Side-chain requirements for an antibody Fv against a DUF4279 domain-containing protein

A surface that mixes opposite charges with exposed nonpolar groups poses a difficult problem: a binder must cover the nonpolar parts while compensating each charge that it removes from water. The site studied here, on a DUF4279 domain-containing protein from Pseudomonadota, was of this kind and extended across helix, strand and loop residues. All structures and binding outcomes described below were computed rather than measured.

Target sequence: MITTVNQDDCLDYFVVVHGIDPQTYERMAVHFECRRGGVRPTDQSRFISIPVTVGTLGSTLAWVKTELNGRHYELHLIVSVATNLSWGEVLIPAQIALLAGQAEAAIKIVFQLKRT

Starting Fv: VH: QVQLQQSDAELVKPGASVKISCKASGYTFTYRVIHWVKQKPEQGLEWIGYIGRKSGKTKYNEKFKGKATLTADKSSSTAYMQLNSLTSEDSAVYFCKMAPDDYWGQGTTLTVSS VL: DIVMTQSQKFMSTSLGNRVSVTCKASQNVFDFLAWFQQKPGQSPKTLIYSASYRYSGVPDRFTGSGSGTDFTLTINNVQSEDLAEYFCQQDYSEDDTFGGGTKLEIK

Predicted structure:
């Protein structure tokens, strides 16, 4: 379980997949019922954002790796931390790091000021 | 191109129910998520909810729980929104919207008049 | 709930000018922000997705900027066909929420 030292922090997680073809994009949009994705004008690549929980992260990464088998893609696990403190710690458990590593996913931690 | 075709405008009496349809053309988009949106001039656009047409999963704005019911017919590529116990506050233009790559229906005007 | 605020309800400008429409989120929505154009009697049309990416067919005089809570749609070299209402929408949460809209008038 990903944790912070401040129990009032809000944590959200996303799996973002870049560099996917149109057919794979459609399959992901339907399978995960994604709301966010697109085509970048500069390189015509497609990307899609899959909101996940700690409980669905492993199955999501496994599905994405299977679907993209033998293809080039860029995979990010986004950990979004909304905090009202000036400092903190984020603990990534070994199990989560292993899942990300097996999927060749970079882990990106984003901090933001929590408002109301 | 992808088109979302909504049912025609409705004029109904208070207390009635209405069912608005949204049909997707372009077969590859049949199972995408459909959002429903209400538009009133003084309040702008208000999100009602979505339906995942593959899973049947729905989510509603709390303000519309009990007012709106979202359903889908996979065989006809059509999503539906039923509005119950209509009042004048329900008079608005209602849009369906597909995600991702936001495609909008043409809108359905609902007028609730005594 | 995430509240999207467009503080300017009306804006007026002249042809060829640059205008900026602002949008503020009540909490961080990262870059999960879209901009829509709606002309009278028409459906909304997507201009910008992911805060800064133009939708296919949108002129490059439309640019989106910002992230987190503060977002801007900039229209350079305003044309007569830009007479419309513009609104933002966040899709970070499952609850798509919209700004109140900004109506652009052209003198």
């Amino acid at each position: 379980m990903i944790t912070t030292v401040n129990q009032d922090d809000c944590l959200d997680y996303f799996v973002v997949v870049h560099g996917i073809d149109p057919q794979t994009y459609e399959r992901m949009a339907v399978h995960f019922e994604c709301r966010r994705g697109g085509v970048r004008p500069t390189d015509q690549s497609r990307f899609i954002s899959i909101p996940v929980t700690v409980g669905t992260l492993g199955s999501t990464l496994a599905w994405v790796k299977t679907e993209l088998n033998g293809r080039h893609y860029e995979l990010h696990l986004i950990v979004s931390v909304a905090t009202n403190l000036s400092w903190g710690e984020v603990l990534i458990p070994a199990q989560i790091a292993l899942l990300a590593g097996q999927a060749e996913a970079a882990i990106k931690i984003v901090f933001q000021l929590k408002r109301t | 191109q992808v088109q979302l075709q909504q049912s025609d405008a409705e004029l109904v009496k208070p207390g009635a129910s209405v069912k608005i349809s949204c049909k997707a053309s372009g077969y590859t988009f049949t199972y995408r998520v459909i959002h429903w949106v209400k538009q009133k001039p003084e309040q702008g656009l208000e999100w009602i909810g979505y339906i995942g047409r593959k899973s049947g999963k729905t989510k509603y704005n709390e303000k519309f729980k009990g007012k709106a019911t979202l359903t889908a017919d996979k065989s006809s590529s059509t999503a539906y929104m039923q509005l119950n116990s209509l009042t004048s506050e329900d008079s608005a233009v209602y849009f369906c919207k597909m995600a991702p790559d936001d495609y909008w229906g043409q809108g359905t005007t609902l007028t609730v008049s005594s | 709930d995430i509240v999207m605020t467009q503080s300017q309800k009306f804006m007026s400008t002249s042809l060829g000018n640059r205008v900026s429409v602002t949008c503020k989120a009540s909490q961080n929505v990262f870059d999960f922000l879209a901009w829509f154009q709606q002309k009278p009697g028409q459906s909304p049309k997507t201009l910008i997705y992911s805060a800064s990416y133009r939708y296919s067919g949108v002129p490059d005089r439309f640019t989106g900027s910002g992230s987190g809570t503060d977002f801007t749609l900039t229209i350079n070299n305003v044309q007569s066909e830009d007479l419309a209402e513009y609104f933002c929408q966040q899709d970070y949460s499952e609850d798509d929420t919209f700004g109140g809209g900004t109506k652009l008038e052209i003198k």

The prefixes H: and L: mark the binder's heavy and light chains, and unprefixed residues belong to the target. Numbering is sequential along each chain and follows no antibody scheme. Each design was made from the best one so far, called the template.

1. H:Lys54→Arg replaced a CDR-H2 lysine that rested against Val30 on the target's helix. The predicted effect on binding was strongly detrimental. No reliable pose emerged, so contacts could not explain why an edit that conserved charge fared so poorly.

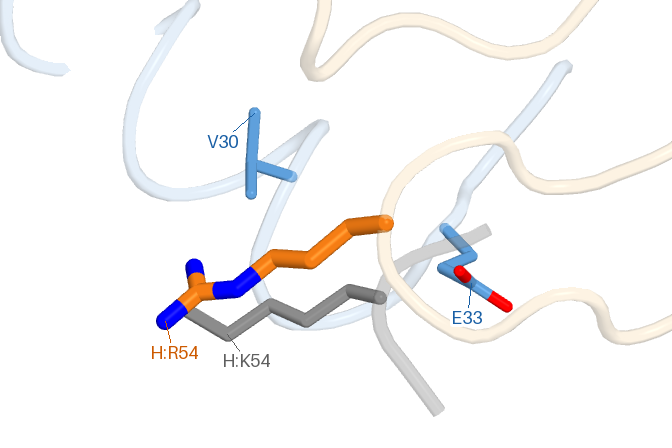
H:Lys54→Arg near Val30 and Glu33, with the old side chain gray, the new one orange and target residues blue. Throughout, dashed lines are the polar contacts of just the one model drawn; the text goes by what most predictions agree on, which may be fewer bonds.

2. H:Arg32→Asn altered the CDR-H1 residue that formed a salt bridge with Glu26. Predicted binding was greatly reduced. The complex could not be modelled with confidence, but a short, neutral amide presumably could not replace the ion pair.

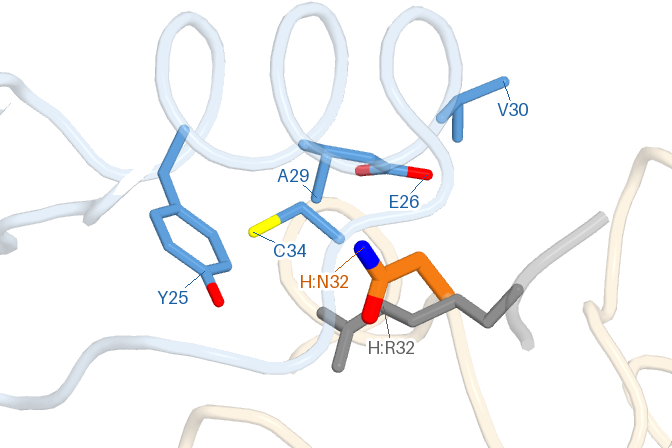
H:Arg32→Asn with Tyr25, Glu26, Ala29 and Val30.

3. L:Tyr92→Arg changed a CDR-L3 tyrosine that lay against Asp12 and Phe14 and hydrogen-bonded to Asp12 and, through its backbone, Arg35. The binding prediction was a gain, and this design became the template. The arginine formed a salt bridge with Asp12, while L:Phe30 shifted from Val110 to Val81. Pairing the carboxylate apparently outweighed the lost aromatic packing.

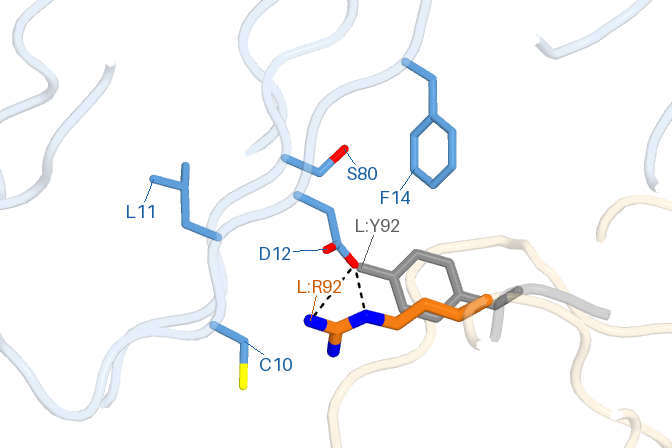
L:Tyr92→Arg with Cys10, Asp12 and Phe14.

4. H:Pro100→Gly removed a CDR-H3 ring nestled among Tyr25, Ala29 and Arg36. The computed effect was severely detrimental. No dependable pose was found; glycine probably sacrificed both nonpolar contact and the backbone restraint that proline supplies.

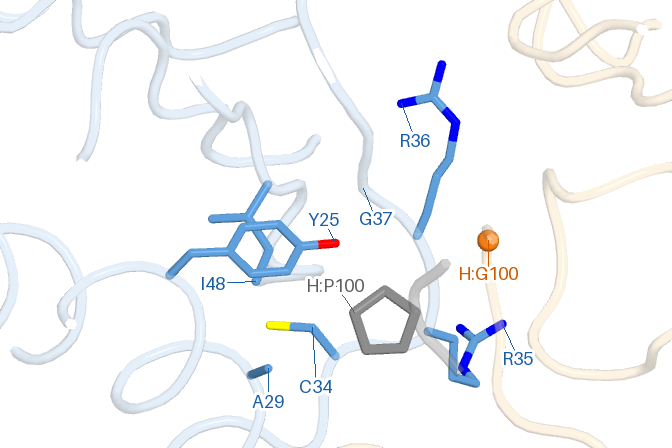
H:Pro100→Gly laid onto the template's pose, with Tyr25, Ala29 and Arg36.

5. H:Asp101→Pro replaced the next CDR-H3 residue, which touched and hydrogen-bonded to Tyr25 and paired with Arg46. Modelled binding fell sharply. The geometry was uncertain, but proline lacks the carboxylate for those polar interactions and may also have distorted the loop.

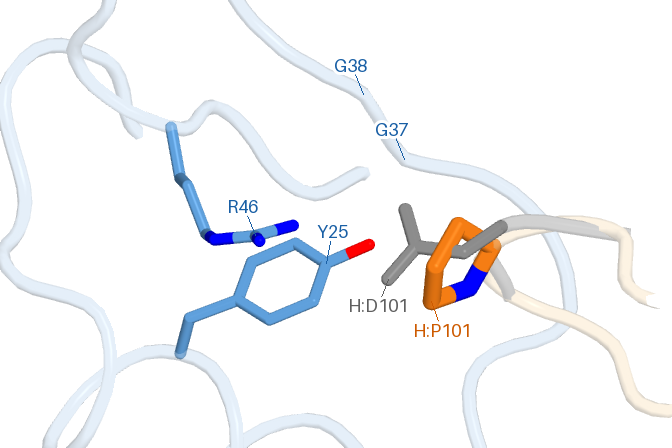
H:Asp101→Pro laid onto the template's pose, with Tyr25 and Arg46.

6. L:Asp31→Gly edited a CDR-L1 aspartate that had paired with Arg36 in the starting design but held no persistent contact in the template. The prediction was a large loss. No trustworthy pose resulted, and direct contacts did not explain the outcome; the aspartate may have supported loop shape or longer-range attraction.

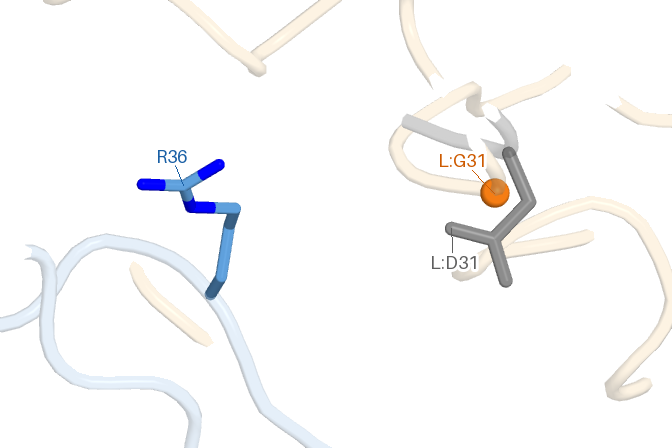
L:Asp31→Gly with Arg36.

7. L:Arg92→Leu exchanged the salt-bridge partner of Asp12 for a nonpolar side chain. The predicted effect was detrimental, and arginine was retained. Leucine leaned on Phe14 but offered Asp12 no partner. Together with the tyrosine comparison, this suggested that charge mattered more here than hydrophobic packing.

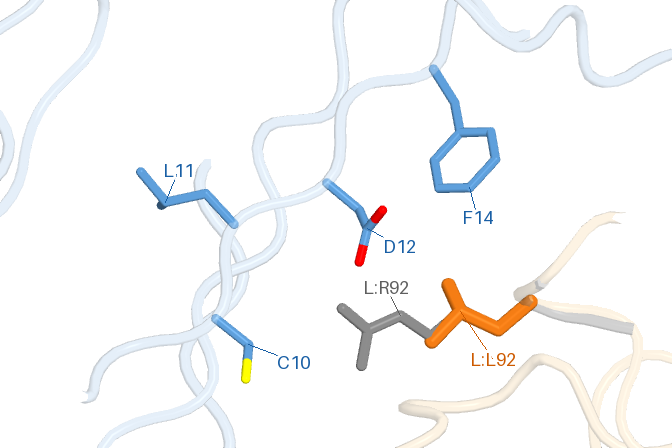
L:Arg92→Leu with Asp12 and Phe14.

8. H:Val33→Gln lengthened a CDR-H1 side chain that sat against Glu33. Computed binding was much reduced. The Fv could not be placed reliably; a flexible, polar glutamine perhaps fitted poorly in the space occupied by compact valine.

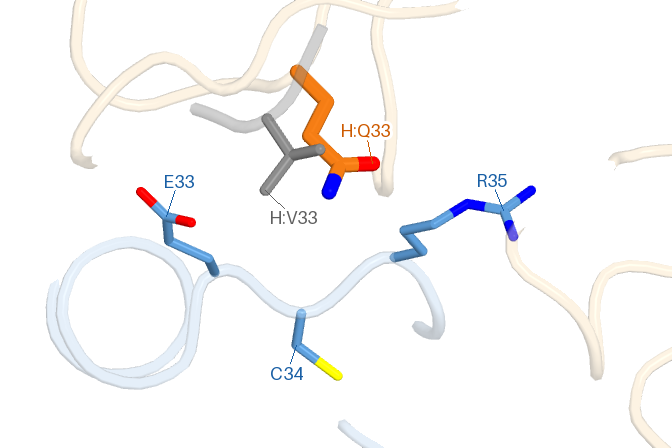
H:Val33→Gln with Glu33, Cys34 and Arg35.

9. L:Asn28→Ile replaced a CDR-L1 amide in contact with Ala82. The binding prediction was a large gain, and the edit entered the template. Isoleucine kept Ala82 and also reached Cys10 and Lys114, although H:Ala99 lost its packing against Arg35. A branched hydrocarbon probably suited this patch, where even lysine offers a nonpolar stem.

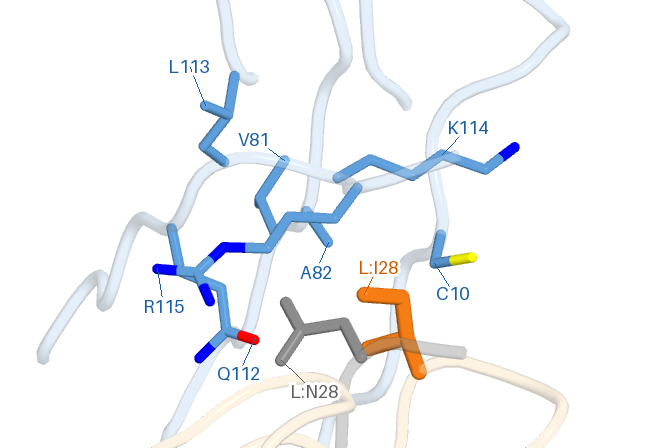
L:Asn28→Ile with Cys10, Ala82 and Lys114.

10. H:Phe29→Ala/H:Lys54→Arg/H:Ala99→Leu changed all three heavy-chain CDRs. The phenylalanine had contacted Glu26, the lysine had touched Val30 and hydrogen-bonded to His31, and the alanine had only grazed Cys34 and Arg35. The combined predicted effect was favorable, and all three were carried forward. H:Ala29 scarcely reached Glu26, whereas H:Leu99 packed against Arg35. H:Arg54 lay against Val30 and His31, hydrogen-bonding to the His31 backbone and, through its own backbone, to Glu33. L:Asp91 lost a backbone hydrogen bond to Arg35. No single edit could be credited, and since H:Arg54 alone had fared badly in the starting Fv, its value apparently depended on context.

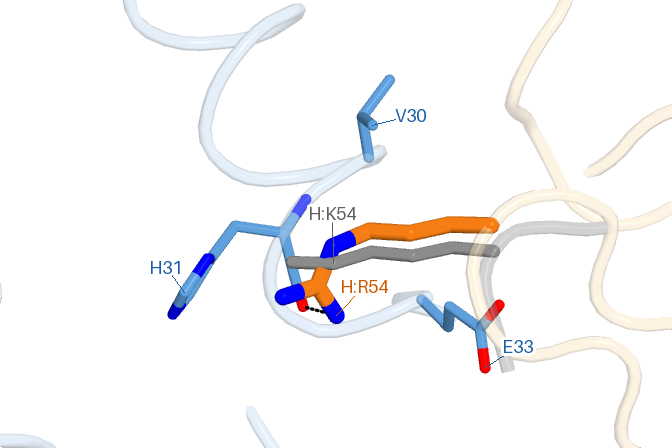
H:Lys54→Arg with Val30, His31 and Glu33.

11. L:Phe30→Thr removed a CDR-L1 ring that spanned Cys10, Asp12, Ser80, Val81, Ala82 and Gln112. Predicted binding dropped steeply. Threonine reached only Gln112, and a new salt bridge between L:Asp91 and Arg36 did not compensate. The small side chain probably left too much strand surface uncovered.

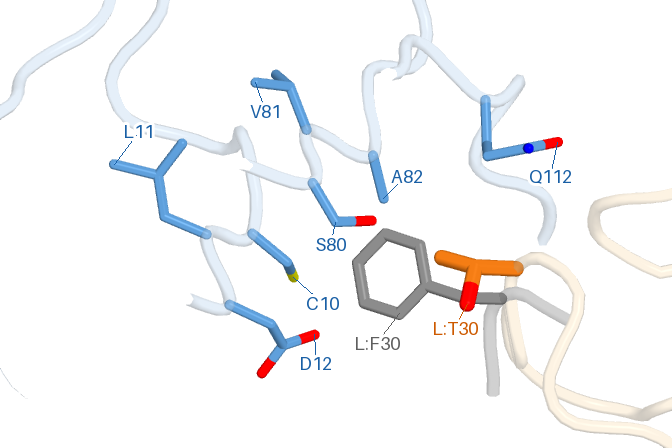
L:Phe30→Thr with Cys10, Asp12, Ser80, Val81, Ala82 and Gln112.

12. L:Asp91→Glu extended a CDR-L3 residue that contacted Arg35 and Arg36, with a salt bridge to the former and a backbone hydrogen bond to the latter. The prediction was essentially no change, and the template stood. Glutamate kept only the Arg36 interactions. Elsewhere H:Thr30 gained a hydrogen bond to Glu26 and H:Arg32 met Ala29, possibly offsetting the lost ion pair.

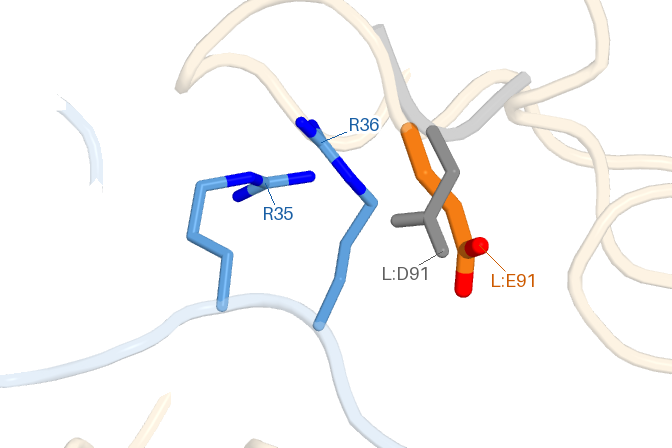
L:Asp91→Glu with Arg35 and Arg36.

13. H:Gly52→Asn added a side chain at a CDR-H2 position that just brushed Glu33. The computed effect was strongly detrimental. Without a reliable pose the cause remained open, although crowding or an altered loop conformation was plausible.

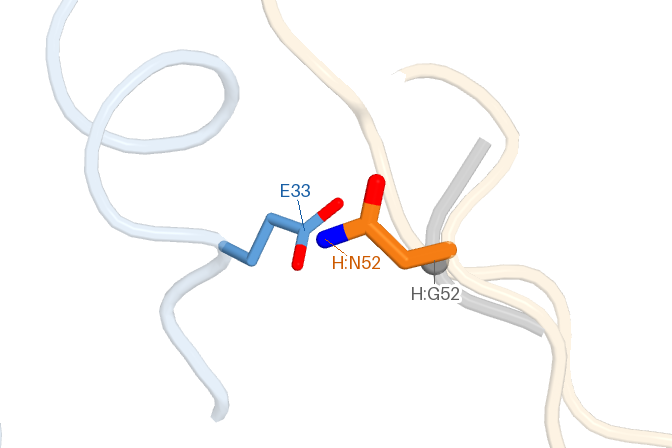
H:Gly52→Asn laid onto the template's pose, with Glu33.

14. L:Phe30→His put a smaller, polar ring in place of the phenylalanine lying across the target's strands. Modelled binding was reduced, though less than with threonine. Histidine retained Cys10, Asp12, Val81 and Ala82 and hydrogen-bonded to Asp12, which L:Phe32 now also touched. However, it gave up Ser80 and Gln112, L:Tyr49 left Gly38, and backbone hydrogen bonds from L:Gly68 to Gln112 and L:Asp91 to Arg36 disappeared. Broad nonpolar coverage seemed worth more than the added hydrogen bond.

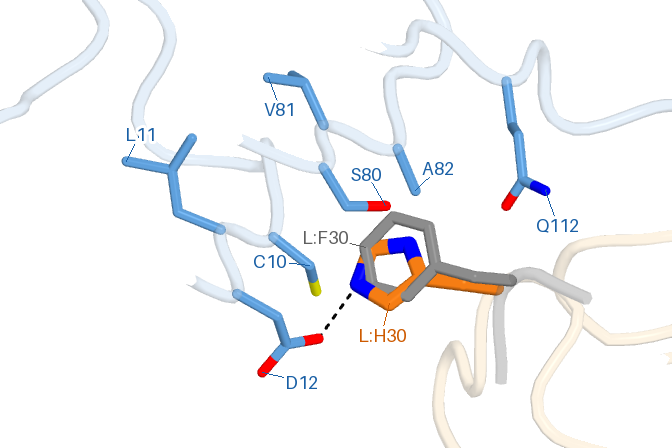
L:Phe30→His with Cys10, Asp12, Ser80, Val81, Ala82 and Gln112.

15. L:Tyr49→Ser/L:Tyr55→His/L:Asp91→Glu altered a framework tyrosine that touched Gly38 and hydrogen-bonded to the Val39 backbone, a CDR-L2 tyrosine without lasting contact, and the aspartate beside Arg35 and Arg36. The binding prediction was about the same, and the edits were not kept. Neither L:Ser49 nor L:His55 engaged the target consistently, and L:Glu91 retained only its backbone hydrogen bond to Arg36. The lost contacts may have contributed little, although opposing effects could not be excluded.

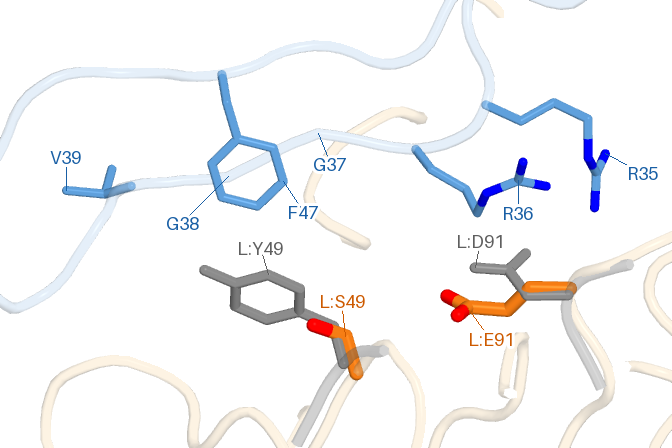
L:Tyr49→Ser/L:Asp91→Glu with Arg35, Arg36, Gly38 and Val39.

16. L:Tyr53→Val shortened a CDR-L2 side chain resting on Pro41. The predicted effect was roughly neutral, leaving the template unchanged. Valine made no stable contact, while H:Thr30 hydrogen-bonded to Glu26 and H:Arg32 reached Ala29. The Pro41 contact appeared dispensable or readily offset.

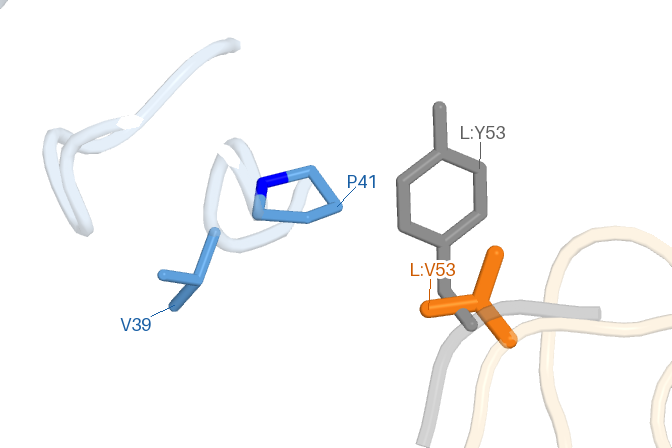
L:Tyr53→Val with Val39 and Pro41.

Design 10 was the best overall and was predicted to bind far better than the starting Fv, with a confidently modelled interface. It carried H:Phe29→Ala/H:Lys54→Arg/H:Ala99→Leu and L:Asn28→Ile/L:Tyr92→Arg.

Final Fv: VH: QVQLQQSDAELVKPGASVKISCKASGYTATYRVIHWVKQKPEQGLEWIGYIGRRSGKTKYNEKFKGKATLTADKSSSTAYMQLNSLTSEDSAVYFCKMLPDDYWGQGTTLTVSS VL: DIVMTQSQKFMSTSLGNRVSVTCKASQIVFDFLAWFQQKPGQSPKTLIYSASYRYSGVPDRFTGSGSGTDFTLTINNVQSEDLAEYFCQQDRSEDDTFGGGTKLEIK

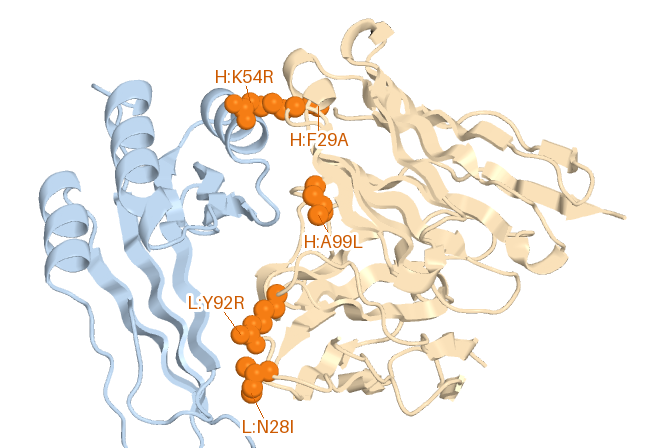
The final complex, with the target pale blue, the binder pale orange and side chains that differ from the start as orange spheres.

On the target's strands, the predictions favored nonpolar coverage beside a matched charge: a branched hydrocarbon at L:28 against Cys10, Ala82 and Lys114, a broad phenyl ring at L:30, and arginine at L:92 facing Asp12. Around the helix, they favored keeping H:Arg32 opposite Glu26, the rigid H:Pro100 against Tyr25 and Ala29, and the H:Asp101 carboxylate with Tyr25 and Arg46. Near Glu33 they preferred the compact H:Val33 and H:Gly52. H:Ala29, H:Arg54 and H:Leu99 were supported only as a set.

The predictions disfavored removing the ion pairs to Asp12, Glu26 or Arg46, making L:30 smaller or more polar, placing amides at H:33 or H:52, and introducing glycine at H:100 or L:31. They tolerated the edits tried at L:53 and L:91, and those at L:49 and L:55 in combination with L:Glu91, so a visible contact did not by itself establish that a residue was needed.